# Minibinder substitutions against a probable glutathione S-transferase

The target is a probable glutathione S-transferase from Pentapetalae.

Target sequence: MAEVKLLGFWYSPFSHRVEWALKLKGVKYEYREEDRDNKSSLLLQSNPVYKKVPVLIHNGKPIVESIVILEYIDETFEGPSILSKDPYDRALARFWAKFLDDKVTAIVNTFLRQGEEQEKGKNEVCEMLKVLDNELKDKKFFVGDKFGFADIAANLVAFWLGVFEEASGVVLVTSENFPNFCKWRHEYINCSQVKESLPPRDELLAFYRARARAPK

Starting binder sequence: GIEEIIEILKEIIEFLKKRLKQLIRFYNDAVYYLSELRRKMEEKGKPDEIMKKIEKILERIIEFLQDEMRKFRYFYYKALYLLIELRRKKKR

Structure prediction before any mutation:
Amino acid sequence: MAEVKLLGFWYSPFSHRVEWALKLKGVKYEYREEDRDNKSSLLLQSNPVYKKVPVLIHNGKPIVESIVILEYIDETFEGPSILSKDPYDRALARFWAKFLDDKVTAIVNTFLRQGEEQEKGKNEVCEMLKVLDNELKDKKFFVGDKFGFADIAANLVAFWLGVFEEASGVVLVTSENFPNFCKWRHEYINCSQVKESLPPRDELLAFYRARARAPK
Amino acid sequence: GIEEIIEILKEIIEFLKKRLKQLIRFYNDAVYYLSELRRKMEEKGKPDEIMKKIEKILERIIEFLQDEMRKFRYFYYKALYLLIELRRKKKR
């Protein structure tokens, strides 16, 4: 019997991506909640390079980095496909996932830092939002006509970004500035598949308010 | 005054932090034991009634621990934010 463990943090969009993919595949797994202040020896041994969650451990073999793990899950476990069989659609989905992950530093700087780093981050996030607003015009999904790989990766901008804005008081997203993104986000959050997966917003907000740099 | 409130709040925050760490350990242990039980049930092919009852109890314990972790997370981070705000007012 194959054993699947997920080392994660409850507040992390990256851990959430992996847990979501496992549930979509119907994979039974053991979720282990890591402690940020006291990382387990299992975590440190399983991801010695970055010492971060998520880590998927499959039959004792660790796989790290949320997007890498998503591809592994899709290739390894039976169930609904996360990536299309069409090579172009697969490439496009991987591109958008990469695009989103390339913006993580800018997002962190914008909402969890202050000063010059914050201002540089705001500009990069606004440019990201312009790209997304153009791409998501009249679209429900990043690629094709069904929920998939890029949409799982998009949890960061679809759900967490709003929490970050509220927690920090830095607001970049408005219906006036990014109408297509806002319409897409509204539909994303209210989709039944997504609603079942998302953590309670008020708990995330409490966590990120304590961590936001603005009141410090 | 505010200084006394800040000190009491620090004690509450430490209590919540310690309790949350304990709940995380208990949760991780319970999940491990449930995983081991399910492995044993598959080895037998057809689980007996006692193993099924233990499985249900462990599932309920895990749900209870998840609920408690959520409550303690919420109050812990709310208390941290309040401490930050009180320190800003005191420094004024």
């Amino acid at each position: 019997m194959a054993e699947v463990k997920l080392l994660g943090f409850w507040y992390s969009p990256f851990s959430h991506r992996v847990e979501w993919a496992l549930k979509l595949k119907g994979v039974k797994y053991e979720y282990r909640e890591e402690d940020r202040d006291n990382k387990s020896s299992l975590l440190l041994q399983s991801n010695p390079v970055y010492k971060k969650v998520p880590v998927l451990i499959h039959n004792g073999k660790p796989i790290v980095e949320s997007i890498v793990i998503l591809e592994y899950i899709d290739e390894t476990f039976e169930g609904p496909s996360i990536l299309s069989k069409d090579p172009y659609d697969r490439a496009l989905a991987r591109f958008w996932a990469k695009f989103l992950d390339d913006k993580v530093t800018a997002i962190v700087n914008t909402f969890l830092r202050q000063g010059e780093e914050q201002e540089k981050g705001k500009n990069e996030v606004c440019e990201m939002l312009k790209v997304l607003d153009n791409e998501l015009k009249d679209k429900k999904f990043f690629v094709g006509d069904k929920f998939g790989f890029a949409d799982i990766a998009a949890n960061l901008v679809a759900f967490w970004l709003g929490v970050f804005e509220e927690a920090s008081g830095v607001v970049l997203v408005t219906s006036e500035n990014f109408p297509n993104f806002c319409k897409w986000r509204h539909e994303y959050i209210n989709c039944s598949q997504v609603k079942e997966s998302l953590p309670p917003r008020d708990e995330l907000l409490a966590f990120y308010r304590a961590r936001a740099r603005a009141p410090k | 005054g505010i200084e006394e409130i800040i000190e009491i709040l620090k004690e509450i925050i430490e209590f919540l932090k310690k309790r949350l760490k304990q709940l995380i350990r208990f949760y991780n242990d319970a999940v491990y034991y449930l995983s081991e039980l399910r492995r044993k049930m598959e080895e037998k092919g057809k689980p007996d009634e006692i193993m099924k009852k233990i499985e249900k109890i462990l599932e309920r314990i895990i749900e209870f621990l998840q609920d408690e972790m959520r409550k303690f997370r919420y109050f812990y981070y709310k208390a941290l934010y309040l401490l930050i705000e009180l320190r800003r007012k005191k420094k004024r």

All structures and binding effects here are model predictions, and experiments might show something different.

## 1. Lys17→Asn

Lys17, in the binder's first helix, only grazes the target's Asp37. Predicted binding is essentially unchanged with asparagine, and the starting design remains the parent. Asn17 makes no lasting contact, so the lysine probably contributes little.

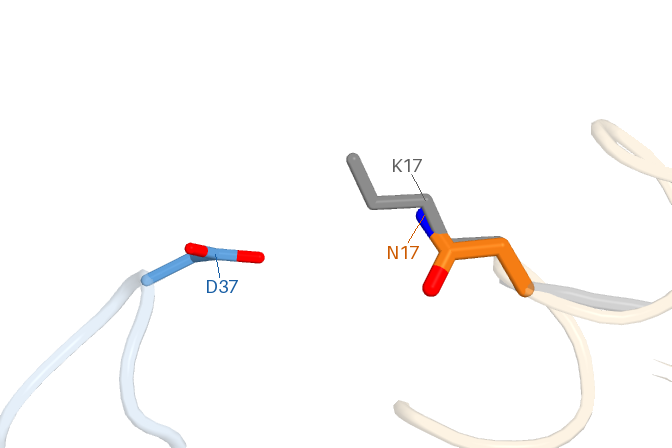
Lys17→Asn near the target's Asp37, with the old side chain gray, the new one orange and target residues blue. Only one of the repeated predictions is pictured each time, with dashes for its possible hydrogen bonds; the text follows the consensus of the predictions, so the two can differ.

## 2. Lys21→Tyr

One turn along, Lys21 forms a salt bridge with the target's loop residue Asp35. Tyrosine brings a large predicted loss and is dropped. The mutant cannot be placed reliably on the target, perhaps because a bulky neutral ring replaces a flexible, positively charged side chain.

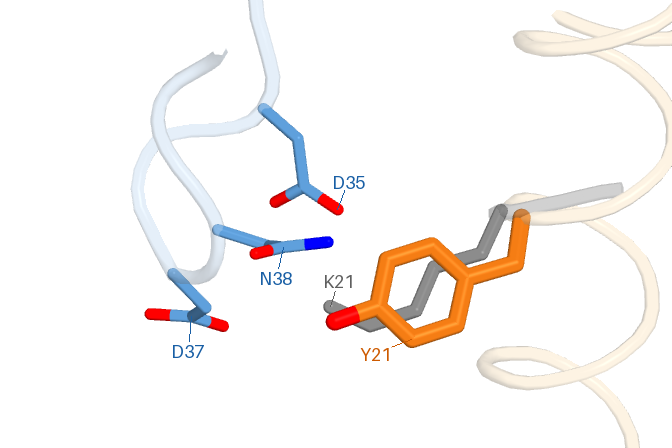
Lys21→Tyr, overlaid on the parent's pose, with the target's Asp35, Asp37 and Asn38.

## 3. Arg70→His

Arg70, in the second helix, lies against the target's Glu203 and forms a salt bridge with it. The result is a predicted gain, and this mutant becomes the parent. His70 hydrogen-bonds to Glu203 and also touches the target's Pro200, while the binder's Arg73 gains contact with Glu203 and its Met69 and Tyr74 lose some contacts. A compact polar ring may fit here better than a long charged chain.

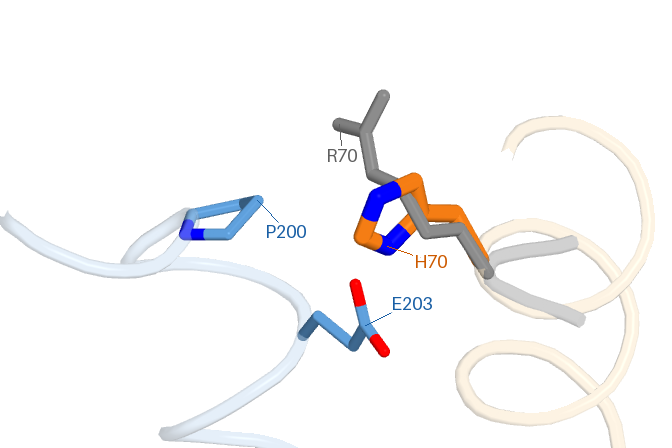
Arg70→His with the target's Pro200 and Glu203.

## 4. Glu85→Gln

Glu85, in the second helix, brushes the target's Arg213. Glutamine gives a predicted loss, so the glutamate stays. The contact remains marginal, but removing the negative charge may weaken a longer-range attraction to the arginine.

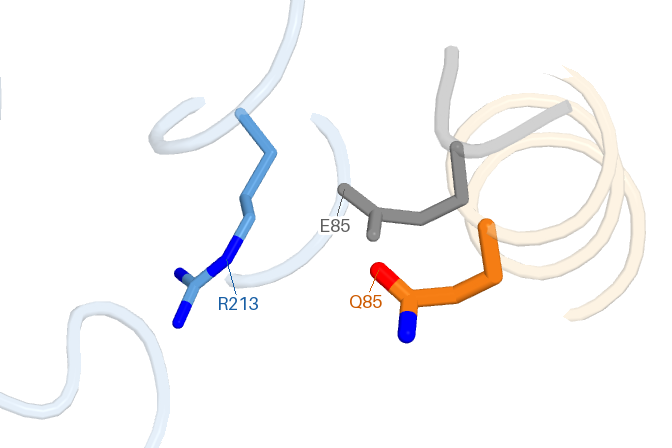
Glu85→Gln beside the target's Arg213.

## 5. Arg39→Pro

Arg39 sits in the first helix without a persistent target contact. The predicted loss is large, and the parent is retained. Pro39 makes no steady contact either, and the binder's Asn28 no longer rests against the target's Glu33. Proline lacks the backbone NH that a helix needs, so it probably distorts this one.

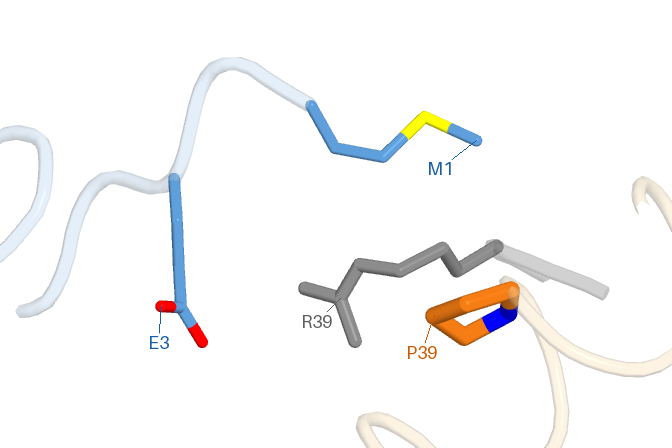
Arg39→Pro with the target's Met1 and Glu3.

## 6. Lys21→His and Asn28→Val

In the first helix, Lys21 pairs with the target's Asp35, while Asn28 touches the target's strand residues Arg32 and Glu33 and hydrogen-bonds to the Glu33 backbone. Together the substitutions cause a large predicted loss, and neither is kept. No dependable binding pose emerges. Histidine is mostly neutral and valine's side chain cannot hydrogen-bond, so either could be responsible.

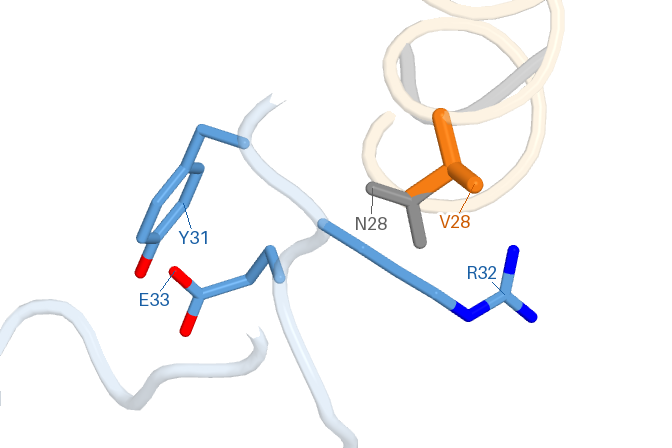
Asn28→Val, overlaid on the parent's pose, with the target's Tyr31, Arg32 and Glu33.

## 7. Lys21→Glu and Tyr77→His

Lys21 faces the target's Asp35, and Tyr77 in the second helix nestles against the target's Trp10, Ala206, Phe207 and Ala210. This mutant is discarded after a large predicted loss. Its placement is uncertain. Glutamate could repel Asp35, and histidine may cover the hydrophobic patch poorly, but the effects cannot be separated.

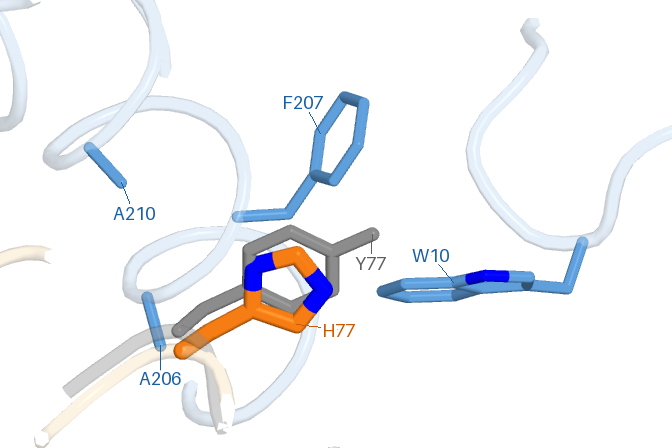
Tyr77→His, overlaid on the parent's pose, with the target's Trp10, Ala206, Phe207 and Ala210.

## 8. Ser35→Arg

The binder's Ser35, in the first helix, touches the target's strand residue Glu30. Arginine produces a large predicted loss and is not adopted. No convincing complex forms despite the complementary charge, which suggests too little room for a long side chain.

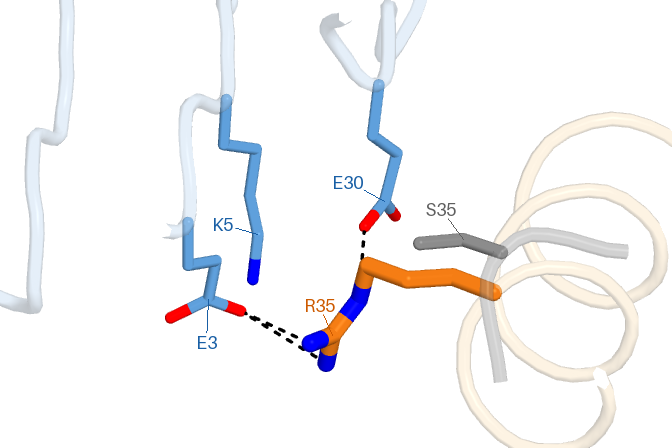
Ser35→Arg with the target's Glu3, Lys5 and Glu30.

## 9. Ile84→Tyr

Ile84, late in the second helix, rests on the target's Arg213 and Ala214. Tyrosine yields a predicted gain and is carried forward. It keeps those contacts and reaches the target's Pro215, although the binder's Arg88 loses a hydrogen bond to the Arg213 backbone. The ring's broader coverage probably outweighs that cost.

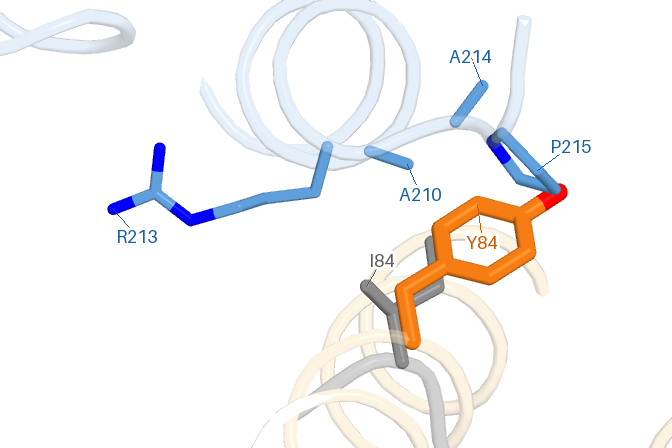
Ile84→Tyr with the target's Ala210, Arg213, Ala214 and Pro215.

## 10. Ser35→Thr

The binder's Ser35 still lies against the target's Glu30. A predicted gain makes the threonine mutant the new parent. Thr35 touches the same residue, so the contacts alone do not explain the gain. An extra methyl group may fill a small gap where arginine would be too large.

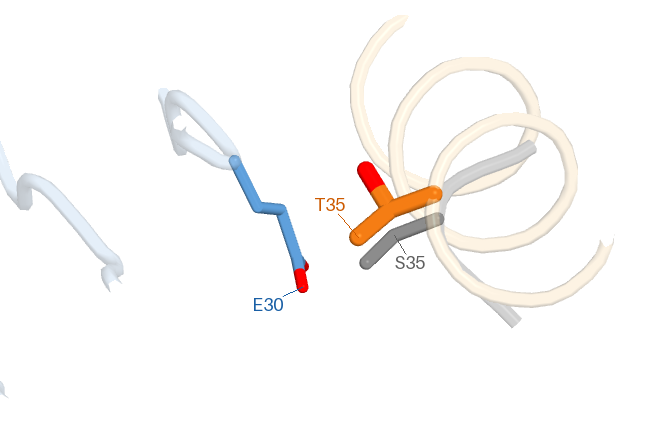
Ser35→Thr beside the target's Glu30.

## 11. Asn28→His and Tyr77→Leu

Asn28 holds the target's strand at Arg32 and Glu33, and Tyr77 covers the target's Trp10, Ala206, Phe207 and Ala210. The pair gives a large predicted loss, leaving the parent in place.

The binder shifts. His28 now touches the target's Glu19, Tyr29 and Tyr31, hydrogen-bonding to Tyr29, while Leu77 retains only Ala206 and Phe207. The binder's Lys17 replaces Lys21 as the partner of the target's Asp35, which also ends up near the like-charged binder residue Glu14. Either substitution might have loosened the original alignment.

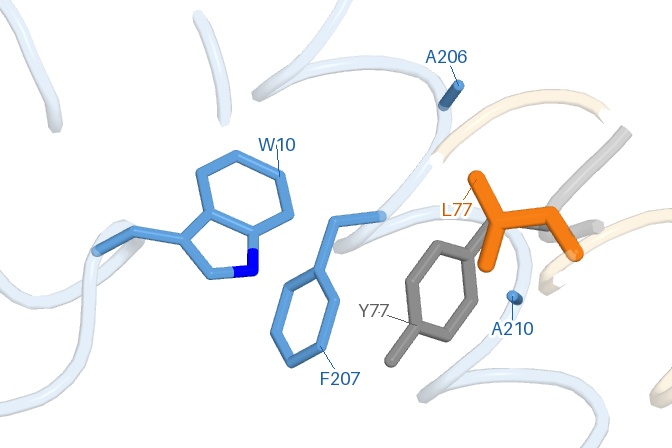
Tyr77→Leu with the target's Trp10, Ala206, Phe207 and Ala210.

## 12. Glu42→Lys

Glu42, late in the first helix, touches the target's Met1. Reversing its charge leads to a large predicted loss, and Glu42 is retained. The mutant has no well-defined pose. The Met1 contact does not explain this, though repulsion from nearby positive groups might.

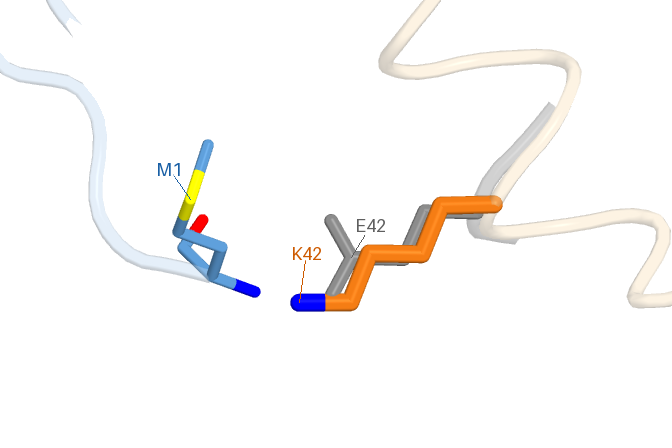
Glu42→Lys near the target's Met1.

## 13. Lys21→Arg

Lys21 forms its salt bridge with the target's Asp35. Arginine makes no appreciable difference to predicted binding, so the parent stands. Arg21 preserves the bridge, and elsewhere the binder's Glu42 pairs with the target's Lys28. Since tyrosine is not tolerated at position 21, a flexible positive side chain seems to be what counts.

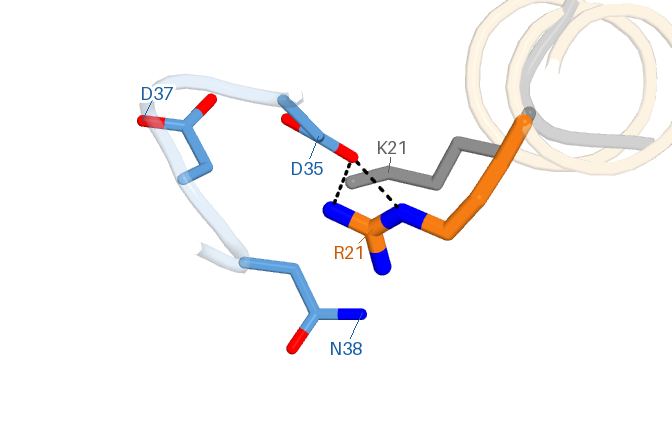
Lys21→Arg with the target's Asp35, Asp37 and Asn38.

## 14. Ile24→Asn and Arg73→Tyr

Ile24 in the first helix leans on the target's Glu33. Arg73 in the second touches the target's Trp10 and forms salt bridges with Glu33 and Glu203. A large predicted loss rules this mutant out. It finds no reliable position, which could reflect lost nonpolar contact at position 24, lost charge at position 73, or both.

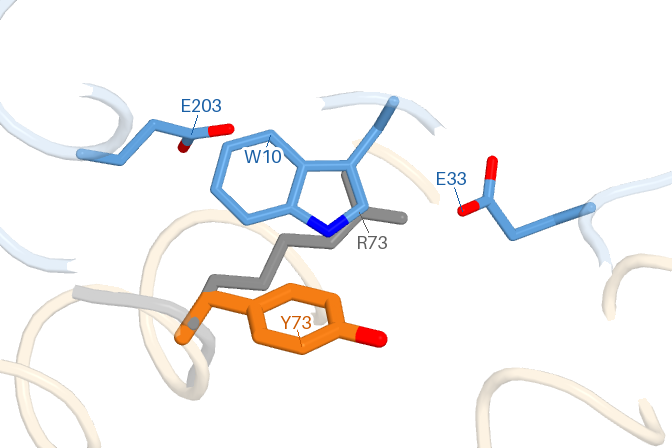
Arg73→Tyr, overlaid on the parent's pose, with the target's Trp10, Glu33 and Glu203.

## 15. Asn28→Trp

Asn28 sits against the target's Arg32 and Glu33, hydrogen-bonding to the latter's backbone. Tryptophan causes a large predicted loss and is rejected. The pose becomes uncertain. The mutants carrying valine or histidine here also fare badly, though each has another substitution, so asparagine's small amide may be particularly suited to this strand.

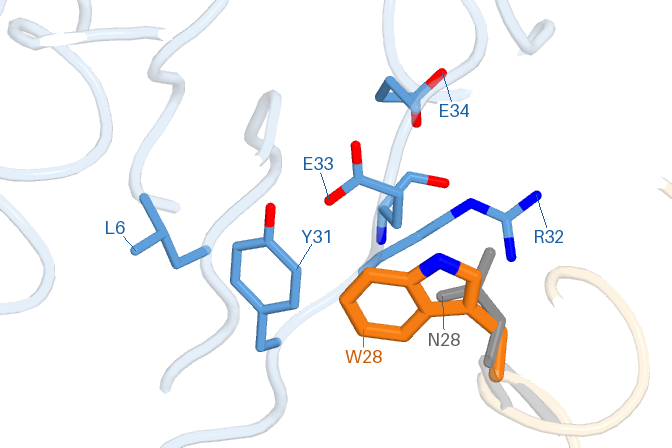
Asn28→Trp, overlaid on the parent's pose, with the target's Leu6 and Tyr31 through Glu34.

## 16. Tyr32→Trp

The binder's Tyr32, in the first helix, lies against the target's Glu30. The predicted loss with tryptophan is large, so the parent is unchanged. No trustworthy pose is found, possibly because the larger ring crowds the target's strand.

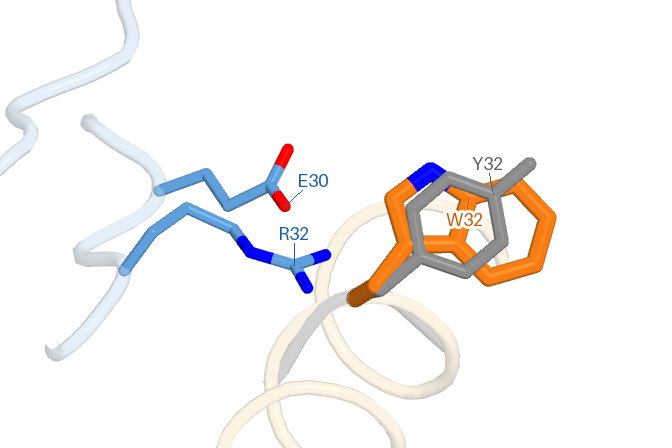
Tyr32→Trp with the target's Glu30 and Arg32.

## 17. Tyr32→His and Arg88→Asp

Tyr32 touches the target's Glu30, while Arg88, near the end of the second helix, sits close to the target's like-charged Arg213. The combination brings a predicted gain, and both substitutions are kept. His32 maintains contact with Glu30 and adds a hydrogen bond, although the binder's Val31 loses touch with that glutamate. Asp88 turns a likely repulsion into a salt bridge with Arg213. Both changes are plausible contributors, but neither is tested alone.

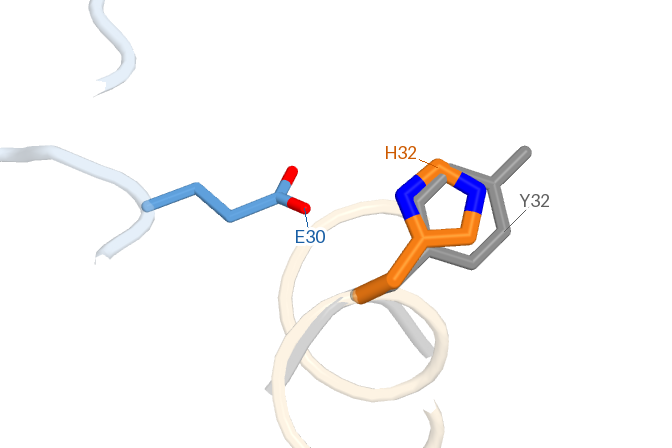
Tyr32→His beside the target's Glu30.

## The resulting design

Mutant 17 is the best overall, with a confidently modelled interface and a large predicted gain over the start. It carries Tyr32→His, Ser35→Thr, Arg70→His, Ile84→Tyr and Arg88→Asp.

Final binder sequence: GIEEIIEILKEIIEFLKKRLKQLIRFYNDAVHYLTELRRKMEEKGKPDEIMKKIEKILERIIEFLQDEMHKFRYFYYKALYLLYELRDKKKR

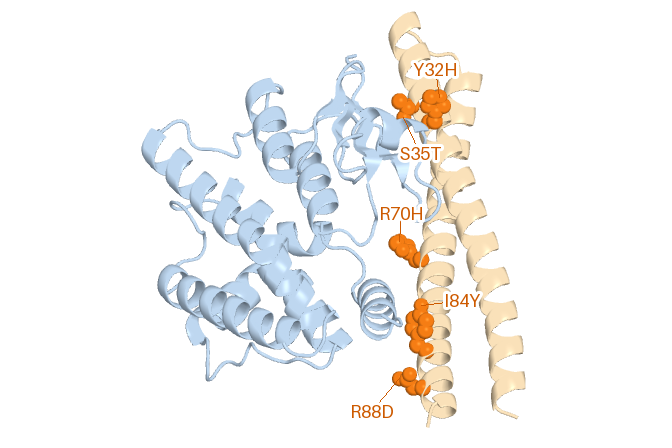
The final complex, with the target pale blue, the binder pale orange and the side chains that differ from the start as orange spheres.

## What the predictions favor

Along the target's strand from Glu30 to Glu33, the predictions favor compact polar side chains on the binder's first helix: Asn28 for the Glu33 backbone, and His32 and Thr35 against Glu30. The binder's Ile24 and Tyr27 add packing. Glu42 is best left acidic, and it pairs with the target's Lys28 in the final model. Lysine or arginine suits position 21, although its bridge to the target's Asp35 is not among the final contacts.

On the second helix, the favored arrangement has His70 and Arg73 meeting the target's Glu203, with Arg73 also bridging to Glu33. Tyr77 covers the hydrophobic patch around the target's Trp10 and Phe207, Tyr74 and Tyr81 lie along the target's helix, and Tyr84 reaches its Pro215. Acidic side chains at binder positions 85 and 88 suit the target's Arg213. The support for Ile24, His32, Arg73, Tyr77 and Asp88 comes from contacts and paired substitutions, so their individual importance is less certain.

The predictions argue against tryptophan at binder positions 28 and 32, arginine at 35, tyrosine at 21, lysine at 42 and proline within the first helix.